Antibody variants against a Streptomyces LuxR family regulator

The antibody Fv covers a mostly helical surface of a LuxR family transcriptional regulator from Streptomyces, where acidic and basic side chains surround a small patch of proline, valine and tyrosine. All structures and outcomes here are computed, not measured.

Target sequence: MTAPALPGPSPHGGGPAPYLTDTQTLVLHRFAEGHTCRQIARELGVSEVTVRGYSQRLQGALGAETIAHAVHLAHQLGMLNDLPRSVRRGLSPELVEVLRLVAAGMPDSRIAQVLDRPVYTVSDQVKRLRQRLGARDRSHAAVLGMAAGLVRPQDIDAA

Starting design: VH: QVQLVQSGAEVKKPGASVKVSCKASGYTFTSSVIEWVRQAPRQGLEWMGEIFPSFGDSRLNQKFKDRVTMTRDTSTSTVYMELSSLRSEDTAVYYCARGRGSIPFYYWGQGTLVTVSS VL: DIVMTQTPLSLSVTPGQPASISCRSSQSLLKDEGITLLYWYLHKPGQPPQLLIYEASNRVSGVPDRFSGSGSGTDFTLKISRVEAEDVGVYYCMQGRQQPETFGGGTKVEIK

This is the structural model for those sequences.
Amino acid sequence: MTAPALPGPSPHGGGPAPYLTDTQTLVLHRFAEGHTCRQIARELGVSEVTVRGYSQRLQGALGAETIAHAVHLAHQLGMLNDLPRSVRRGLSPELVEVLRLVAAGMPDSRIAQVLDRPVYTVSDQVKRLRQRLGARDRSHAAVLGMAAGLVRPQDIDAA
Amino acid sequence: QVQLVQSGAEVKKPGASVKVSCKASGYTFTSSVIEWVRQAPRQGLEWMGEIFPSFGDSRLNQKFKDRVTMTRDTSTSTVYMELSSLRSEDTAVYYCARGRGSIPFYYWGQGTLVTVSS
Amino acid sequence: DIVMTQTPLSLSVTPGQPASISCRSSQSLLKDEGITLLYWYLHKPGQPPQLLIYEASNRVSGVPDRFSGSGSGTDFTLKISRVEAEDVGVYYCMQGRQQPETFGGGTKVEIK
């Protein structure tokens, strides 16, 4: 585990990076790796309810509305430098476009319309981007994309 | 306004290669996937693969993977399909096509007859 | 691969009479958001294929309203309410659900 971030200018130009406890830092890294609350609960020997509590506190500490948003902000603050190399591996521009729309919650048929590609092509691209990121599903791919800096908060903002 | 214009008919001997071109116009060349389909005489239509002109990446039907290469030239807005180790059963009309939005095979080239005979 | 089976292999139709073409897929063509990824093409000699119906039942702009598509899941039908001379050709169904996309074997429609 890396040490908690020291006070100093935020990458956003605001105040210092939030302080996290050792447990919060561990849990943040596990979420960034795409682990579920159940998996984290088993690792820590606690209930899923307790892990959901850690998630809520992490979101609050980072000013995030979702755990995926919290992971993105943690990346921007340099709190996730230990992420697996596969998460940081670049994707082709075509796959990054698809990843961003997956992160926005679009189904394959909507992505196909937006990107002017057949549905079967998009379905194959989602499969490939998941393989490249080591993602178990679409939500995990979105989290890993956020952690790698490939997906920005505005890519998932419906407003 | 979208047009796909293919190269002319070719006659080849078994074992040779053929390279069919498909020149695109009427849209941003790199914004859409180009696909290749063929039809042998008195047979149905068969998908061969697709190419992404922006990056040059391709996805090929496994049946042809070892014999087909797809490339593009962004400066001329042209994609190419090359089929090697030709056999008589490769005699067919070869089409390039592109979708419209999510709808596949909406715009078609005029077709290129490739005849493989000894 | 998804296998597409068309019947009949050919139709000989008196002008002005209806025609019906059946297409069956080996797997459901329904996508998660409720769209059915089945397409109908007409291939006339000397021309490239022409899309008639997309997503099972939607007519392409400019296709006469005598053409209609129906069906869901694995069973699909193309109907021509009154066959005309210009409708002669080979009709293909195609699945767009997964790669490799596949076509039915074709149905030749002729005027008798």

Antibody residues are marked HC for the heavy chain and LC for the light chain, and numbering is sequential along each chain.

The LC Q99L mutant is predicted to bind more weakly than the starting design. The CDR-L3 glutamine lies against target Y120 and D124, while the mutant has no reliable pose. Leucine may be a poor neighbor for the charged aspartate.

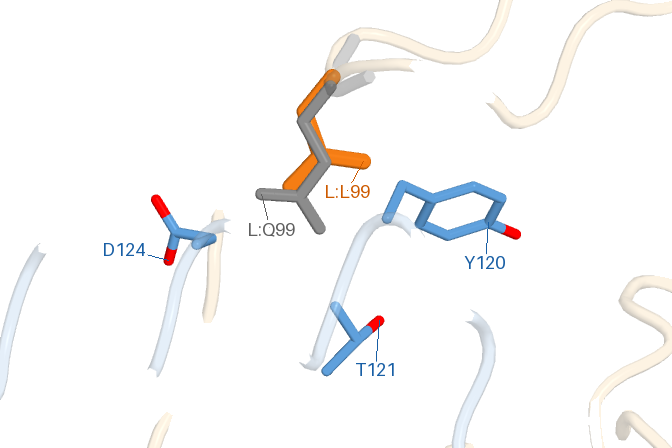
LC Q99L is overlaid on the earlier pose, with the old side chain gray, the new one orange, and target Y120, T121 and D124 blue. Only one of the repeated predictions is pictured each time, with dashes for its possible hydrogen bonds; some don't hold up in repeat predictions, and the text doesn't count them.

HC F55D is predicted to bind more tightly and becomes the best design so far. In CDR-H2, phenylalanine rests on target S92, P93 and E94, with a backbone hydrogen bond to E94. Aspartate loses these contacts and sits near the like charge of E94, so local chemistry does not explain the gain. Elsewhere, LC D32 gains packing and hydrogen bonds with target S109, which may contribute.

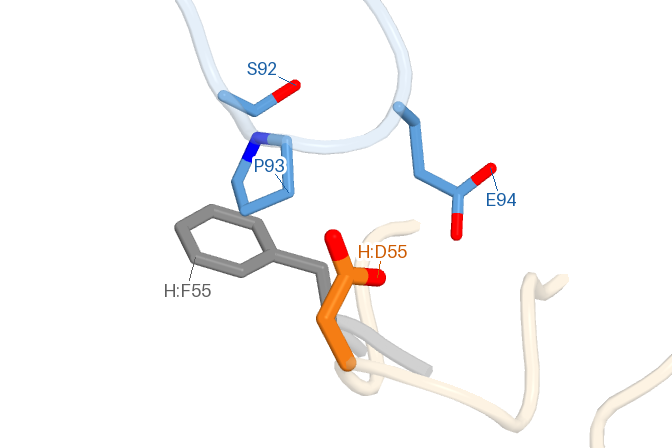
HC F55D is shown with target S92, P93 and E94.

With HC R98K/P104W, predicted binding is far weaker. In CDR-H3, arginine forms a salt bridge with target D116, and proline fits against target P118 and Y120. The mutant cannot be placed with confidence. Lysine's shorter reach or tryptophan's bulk could be responsible.

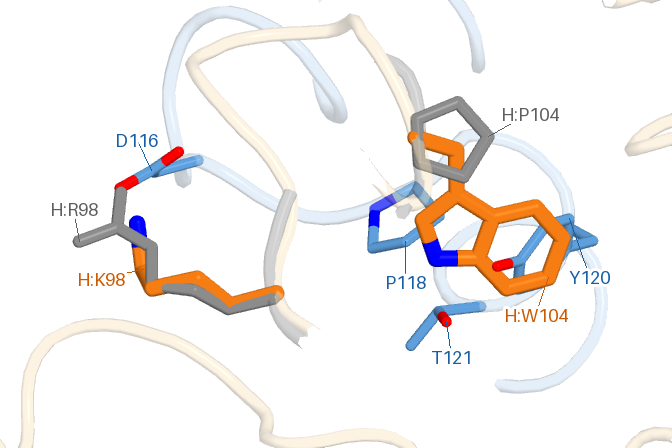
HC R98K/P104W is overlaid on the earlier pose beside target D116, P118, Y120 and T121.

HC R98L is also predicted to bind far more weakly. Leucine cannot keep the salt bridge to target D116, and no dependable pose emerges, suggesting that this charge pair helps anchor CDR-H3.

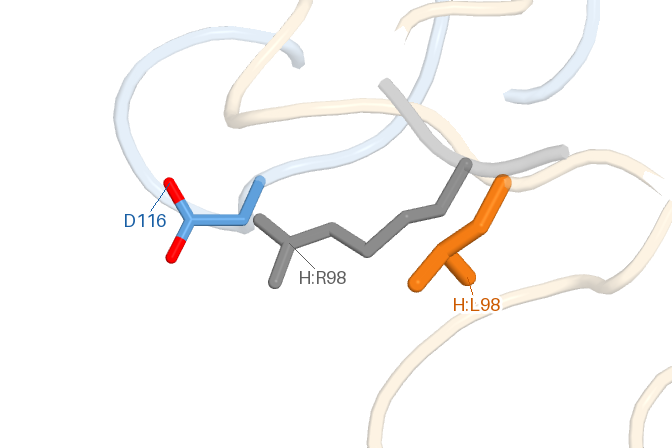
HC R98L is shown with target D116.

The HC V33G replacement greatly weakens predicted binding. This CDR-H1 valine has no steady target contact, so contacts explain neither the loss nor the mutant's uncertain placement. Valine may support the surrounding loops in a way that flexible glycine cannot.

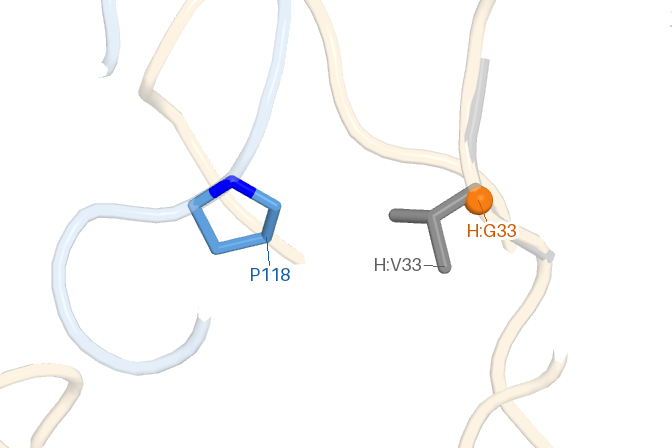
HC V33G is overlaid on the earlier pose near target P118.

LC D32A is predicted to bind much more weakly than the best design so far. The CDR-L1 aspartate touches target P107 and S109 and hydrogen bonds to the D108 and S109 backbone and the S109 side chain. Alanine has no polar side chain and leaves the pose unresolved. Those bonds probably outweigh any repulsion from target D108.

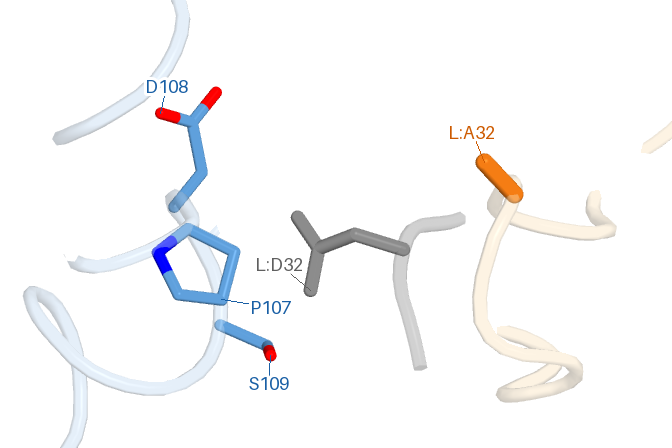
LC D32A is overlaid on the earlier pose beside target P107, D108 and S109.

For LC K31R, the prediction is again much weaker binding. This CDR-L1 lysine forms a salt bridge with target D108, hydrogen bonds to S123 and lies against V119. Arginine keeps the charge but yields no trustworthy pose, perhaps because its broad tip does not fit the same space.

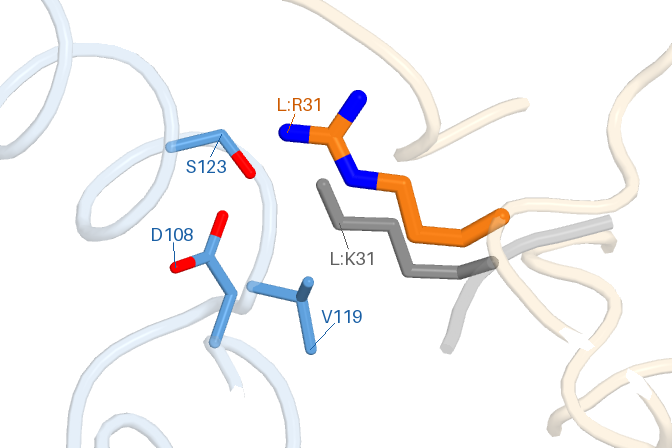
LC K31R is overlaid on the earlier pose among target D108, V119 and S123.

HC S54R/S102R is predicted to bind more tightly, and both replacements are carried forward. At HC 54 in CDR-H2, a hydrogen bond to target E94 gives way to salt bridges with E94 and E97, though target R117 brings a like charge close. At HC 102 in CDR-H3, arginine keeps serine's contacts with target A112 and Q113 and extends to S109 and V119. It also hydrogen bonds to the S109 backbone and, through its own backbone, to Q113. Either longer side chain could account for the gain.

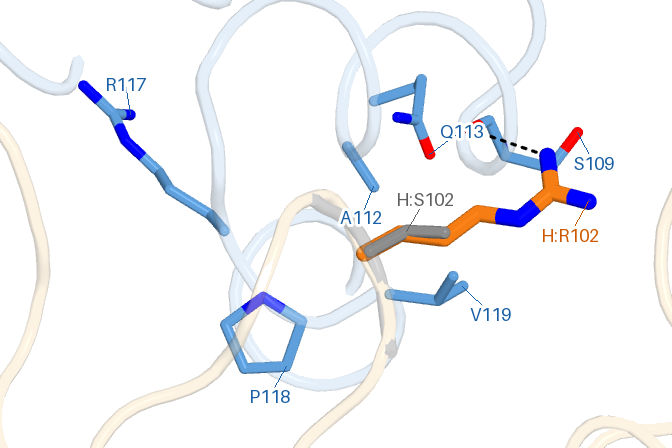
HC S102R is shown with target S109, A112, Q113, R117, P118 and V119.

The HC F52H/R102S mutant is predicted to bind far more weakly, and its placement is uncertain. It removes the CDR-H2 phenyl ring from target E94, R117 and T121, along with arginine's reach to target S109 and V119. Earlier designs tolerate serine at HC 102, which casts suspicion on the smaller, more polar histidine, but the effects are not separated.

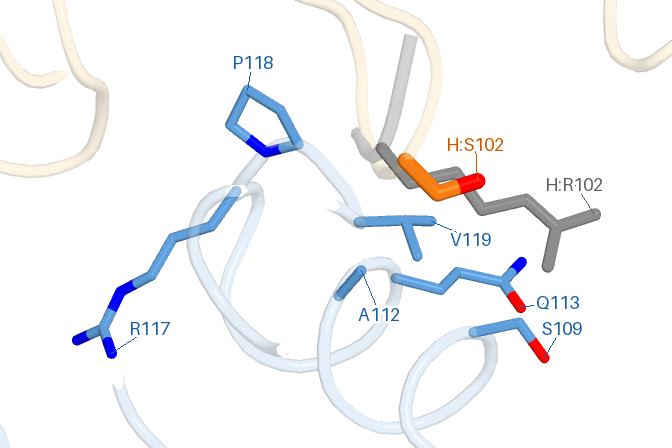
HC R102S is shown with target S109, A112, Q113, R117, P118 and V119.

Predicted binding falls steeply with LC D32M, which gives no settled pose. Methionine cannot reproduce aspartate's hydrogen bonds to target D108 and S109. Since small and long nonpolar side chains both fare badly, the carboxylate seems to be what matters.

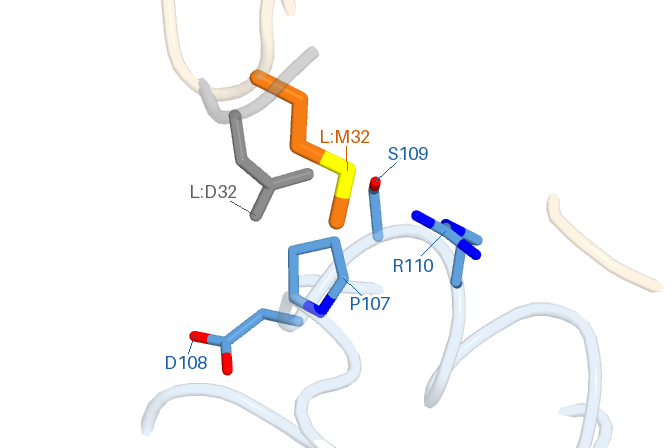
LC D32M is overlaid on the earlier pose beside target P107, D108, S109 and R110.

LC E101P is predicted to bind more tightly and joins the best design so far. The CDR-L3 glutamate both touches and hydrogen bonds to target Y120, whereas proline keeps only the packing. Proline may stiffen the loop or spare the cost of burying a charge beside the ring.

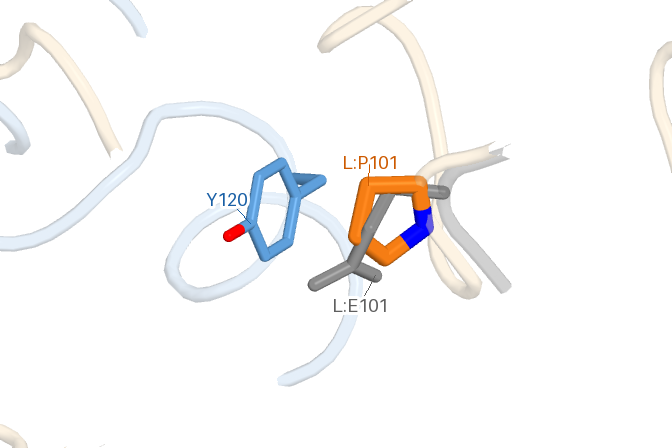
LC E101P is shown with target Y120.

HC R54Q leaves predicted binding about the same and is not kept. Glutamine loses the salt bridges to target E94 and E97 and only grazes P93, while HC F52 loses contact with target Q125. The bridges apparently add little, possibly because repulsion from target R117 offsets them. This hints that HC R102 supplies more of the earlier paired gain.

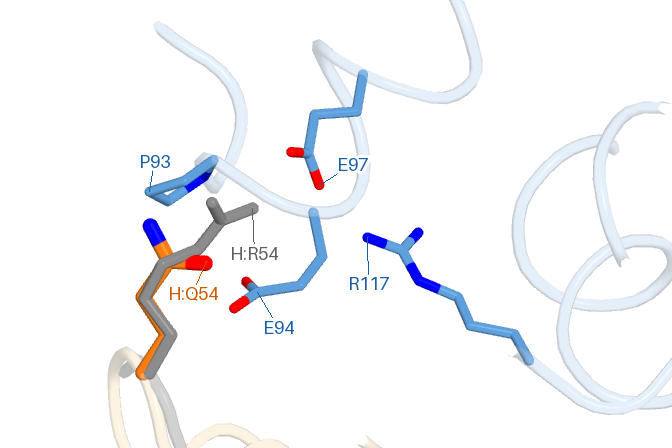
HC R54Q is shown with target P93, E94, E97 and R117.

LC L37I is predicted to bind about as tightly, so leucine stays. Either CDR-L1 side chain rests against target V119, as suits their similar hydrophobic character. LC G96 gains a backbone hydrogen bond with target Y120 while LC K31 loses its bond to target S123, changes that may cancel.

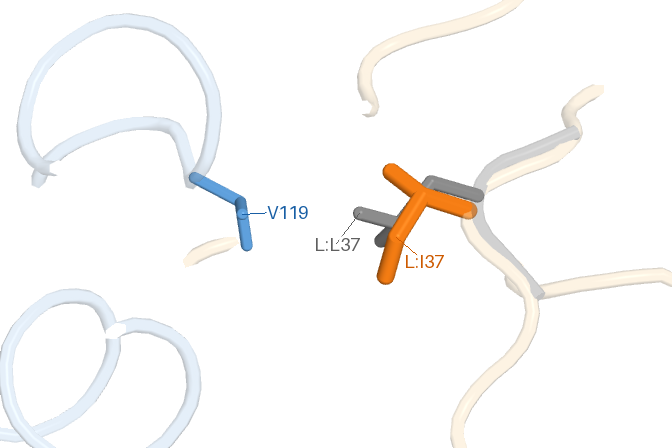
LC L37I is shown with target V119.

With LC G96R/Q98H, the antibody is predicted to bind far more weakly. In CDR-L3, glycine only brushes target V119 and Y120, and glutamine skims Y120. No reliable pose is found for the mutant. Arginine may lack room where glycine sits, although histidine could also contribute.

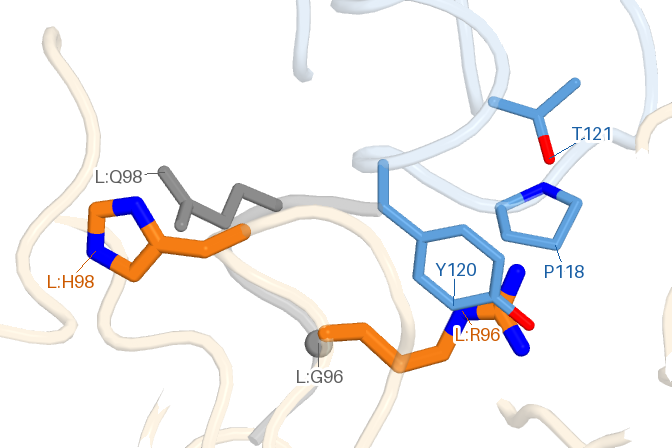
LC G96R/Q98H is overlaid on the earlier pose beside target P118, Y120 and T121.

HC F52Y makes little difference to predicted binding and is not adopted. Phenylalanine contacts target E94, R117, T121 and Q125. Tyrosine retains only E94 of these but adds a hydrogen bond to target R128, and HC R54 gains packing against E94. The new contacts may compensate for those lost.

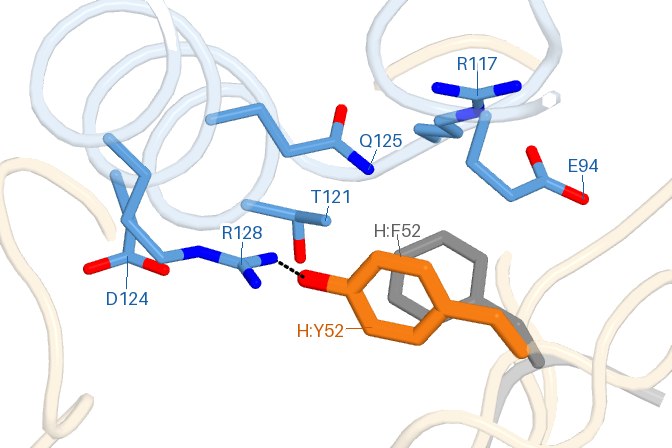
HC F52Y is shown with target E94, R117, T121, D124, Q125 and R128.

Predicted binding is likewise about unchanged by HC E35M, and glutamate is retained. The CDR-H1 glutamate touches and hydrogen bonds to target Y120, whereas methionine scarcely reaches P118 and Y120. HC E50 takes up both interactions with Y120, which may cover the loss, though it stops packing against target T121 and HC F52 loses target Q125.

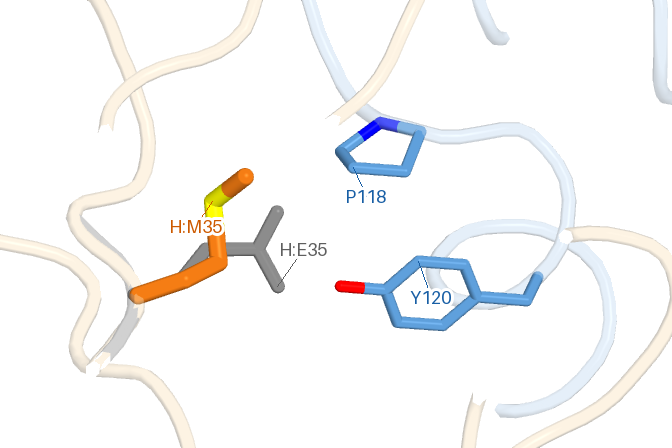
HC E35M is shown near target P118 and Y120, with the old binder overlaid on the new pose.

The best design overall carries HC S54R/F55D/S102R and LC E101P. Its interface is modelled with confidence, and it is predicted to bind far more tightly than the starting design.

Final design: VH: QVQLVQSGAEVKKPGASVKVSCKASGYTFTSSVIEWVRQAPRQGLEWMGEIFPRDGDSRLNQKFKDRVTMTRDTSTSTVYMELSSLRSEDTAVYYCARGRGRIPFYYWGQGTLVTVSS VL: DIVMTQTPLSLSVTPGQPASISCRSSQSLLKDEGITLLYWYLHKPGQPPQLLIYEASNRVSGVPDRFSGSGSGTDFTLKISRVEAEDVGVYYCMQGRQQPPTFGGGTKVEIK

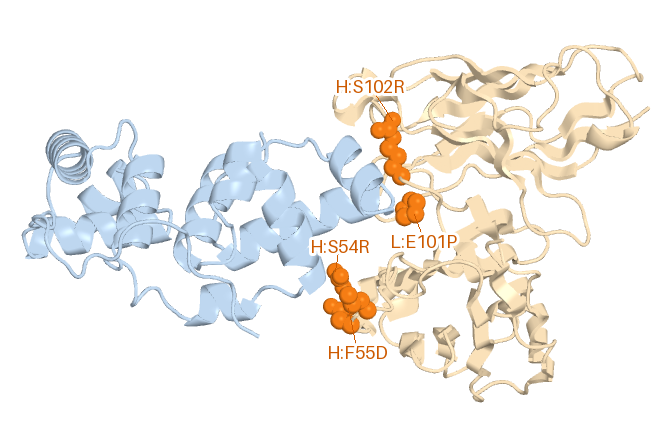
The final complex has the target in pale blue, the antibody in pale orange, and side chains that differ from the start as orange spheres.

The predictions favor closely matched polar side chains: lysine at LC 31 for target D108 and S123, aspartate at LC 32 for the target backbone at D108 and S109, and arginine at HC 98 for target D116. Beside target Y120, they prefer glutamine at LC 99 and proline at LC 101. They also favor aspartate over phenylalanine at HC 55 and, on less direct evidence, arginine at HC 102 along the target helix from S109 to Q113.

There is latitude for phenylalanine or tyrosine at HC 52, arginine or glutamine at HC 54, glutamate or methionine at HC 35, and leucine or isoleucine at LC 37. The predictions argue against nonpolar replacements at LC 32, LC 99 and HC 98, arginine at LC 31, and glycine at HC 33. Bulky residues at HC 104 or LC 96 and histidine at HC 52 also merit caution, though each appears only in a paired mutant.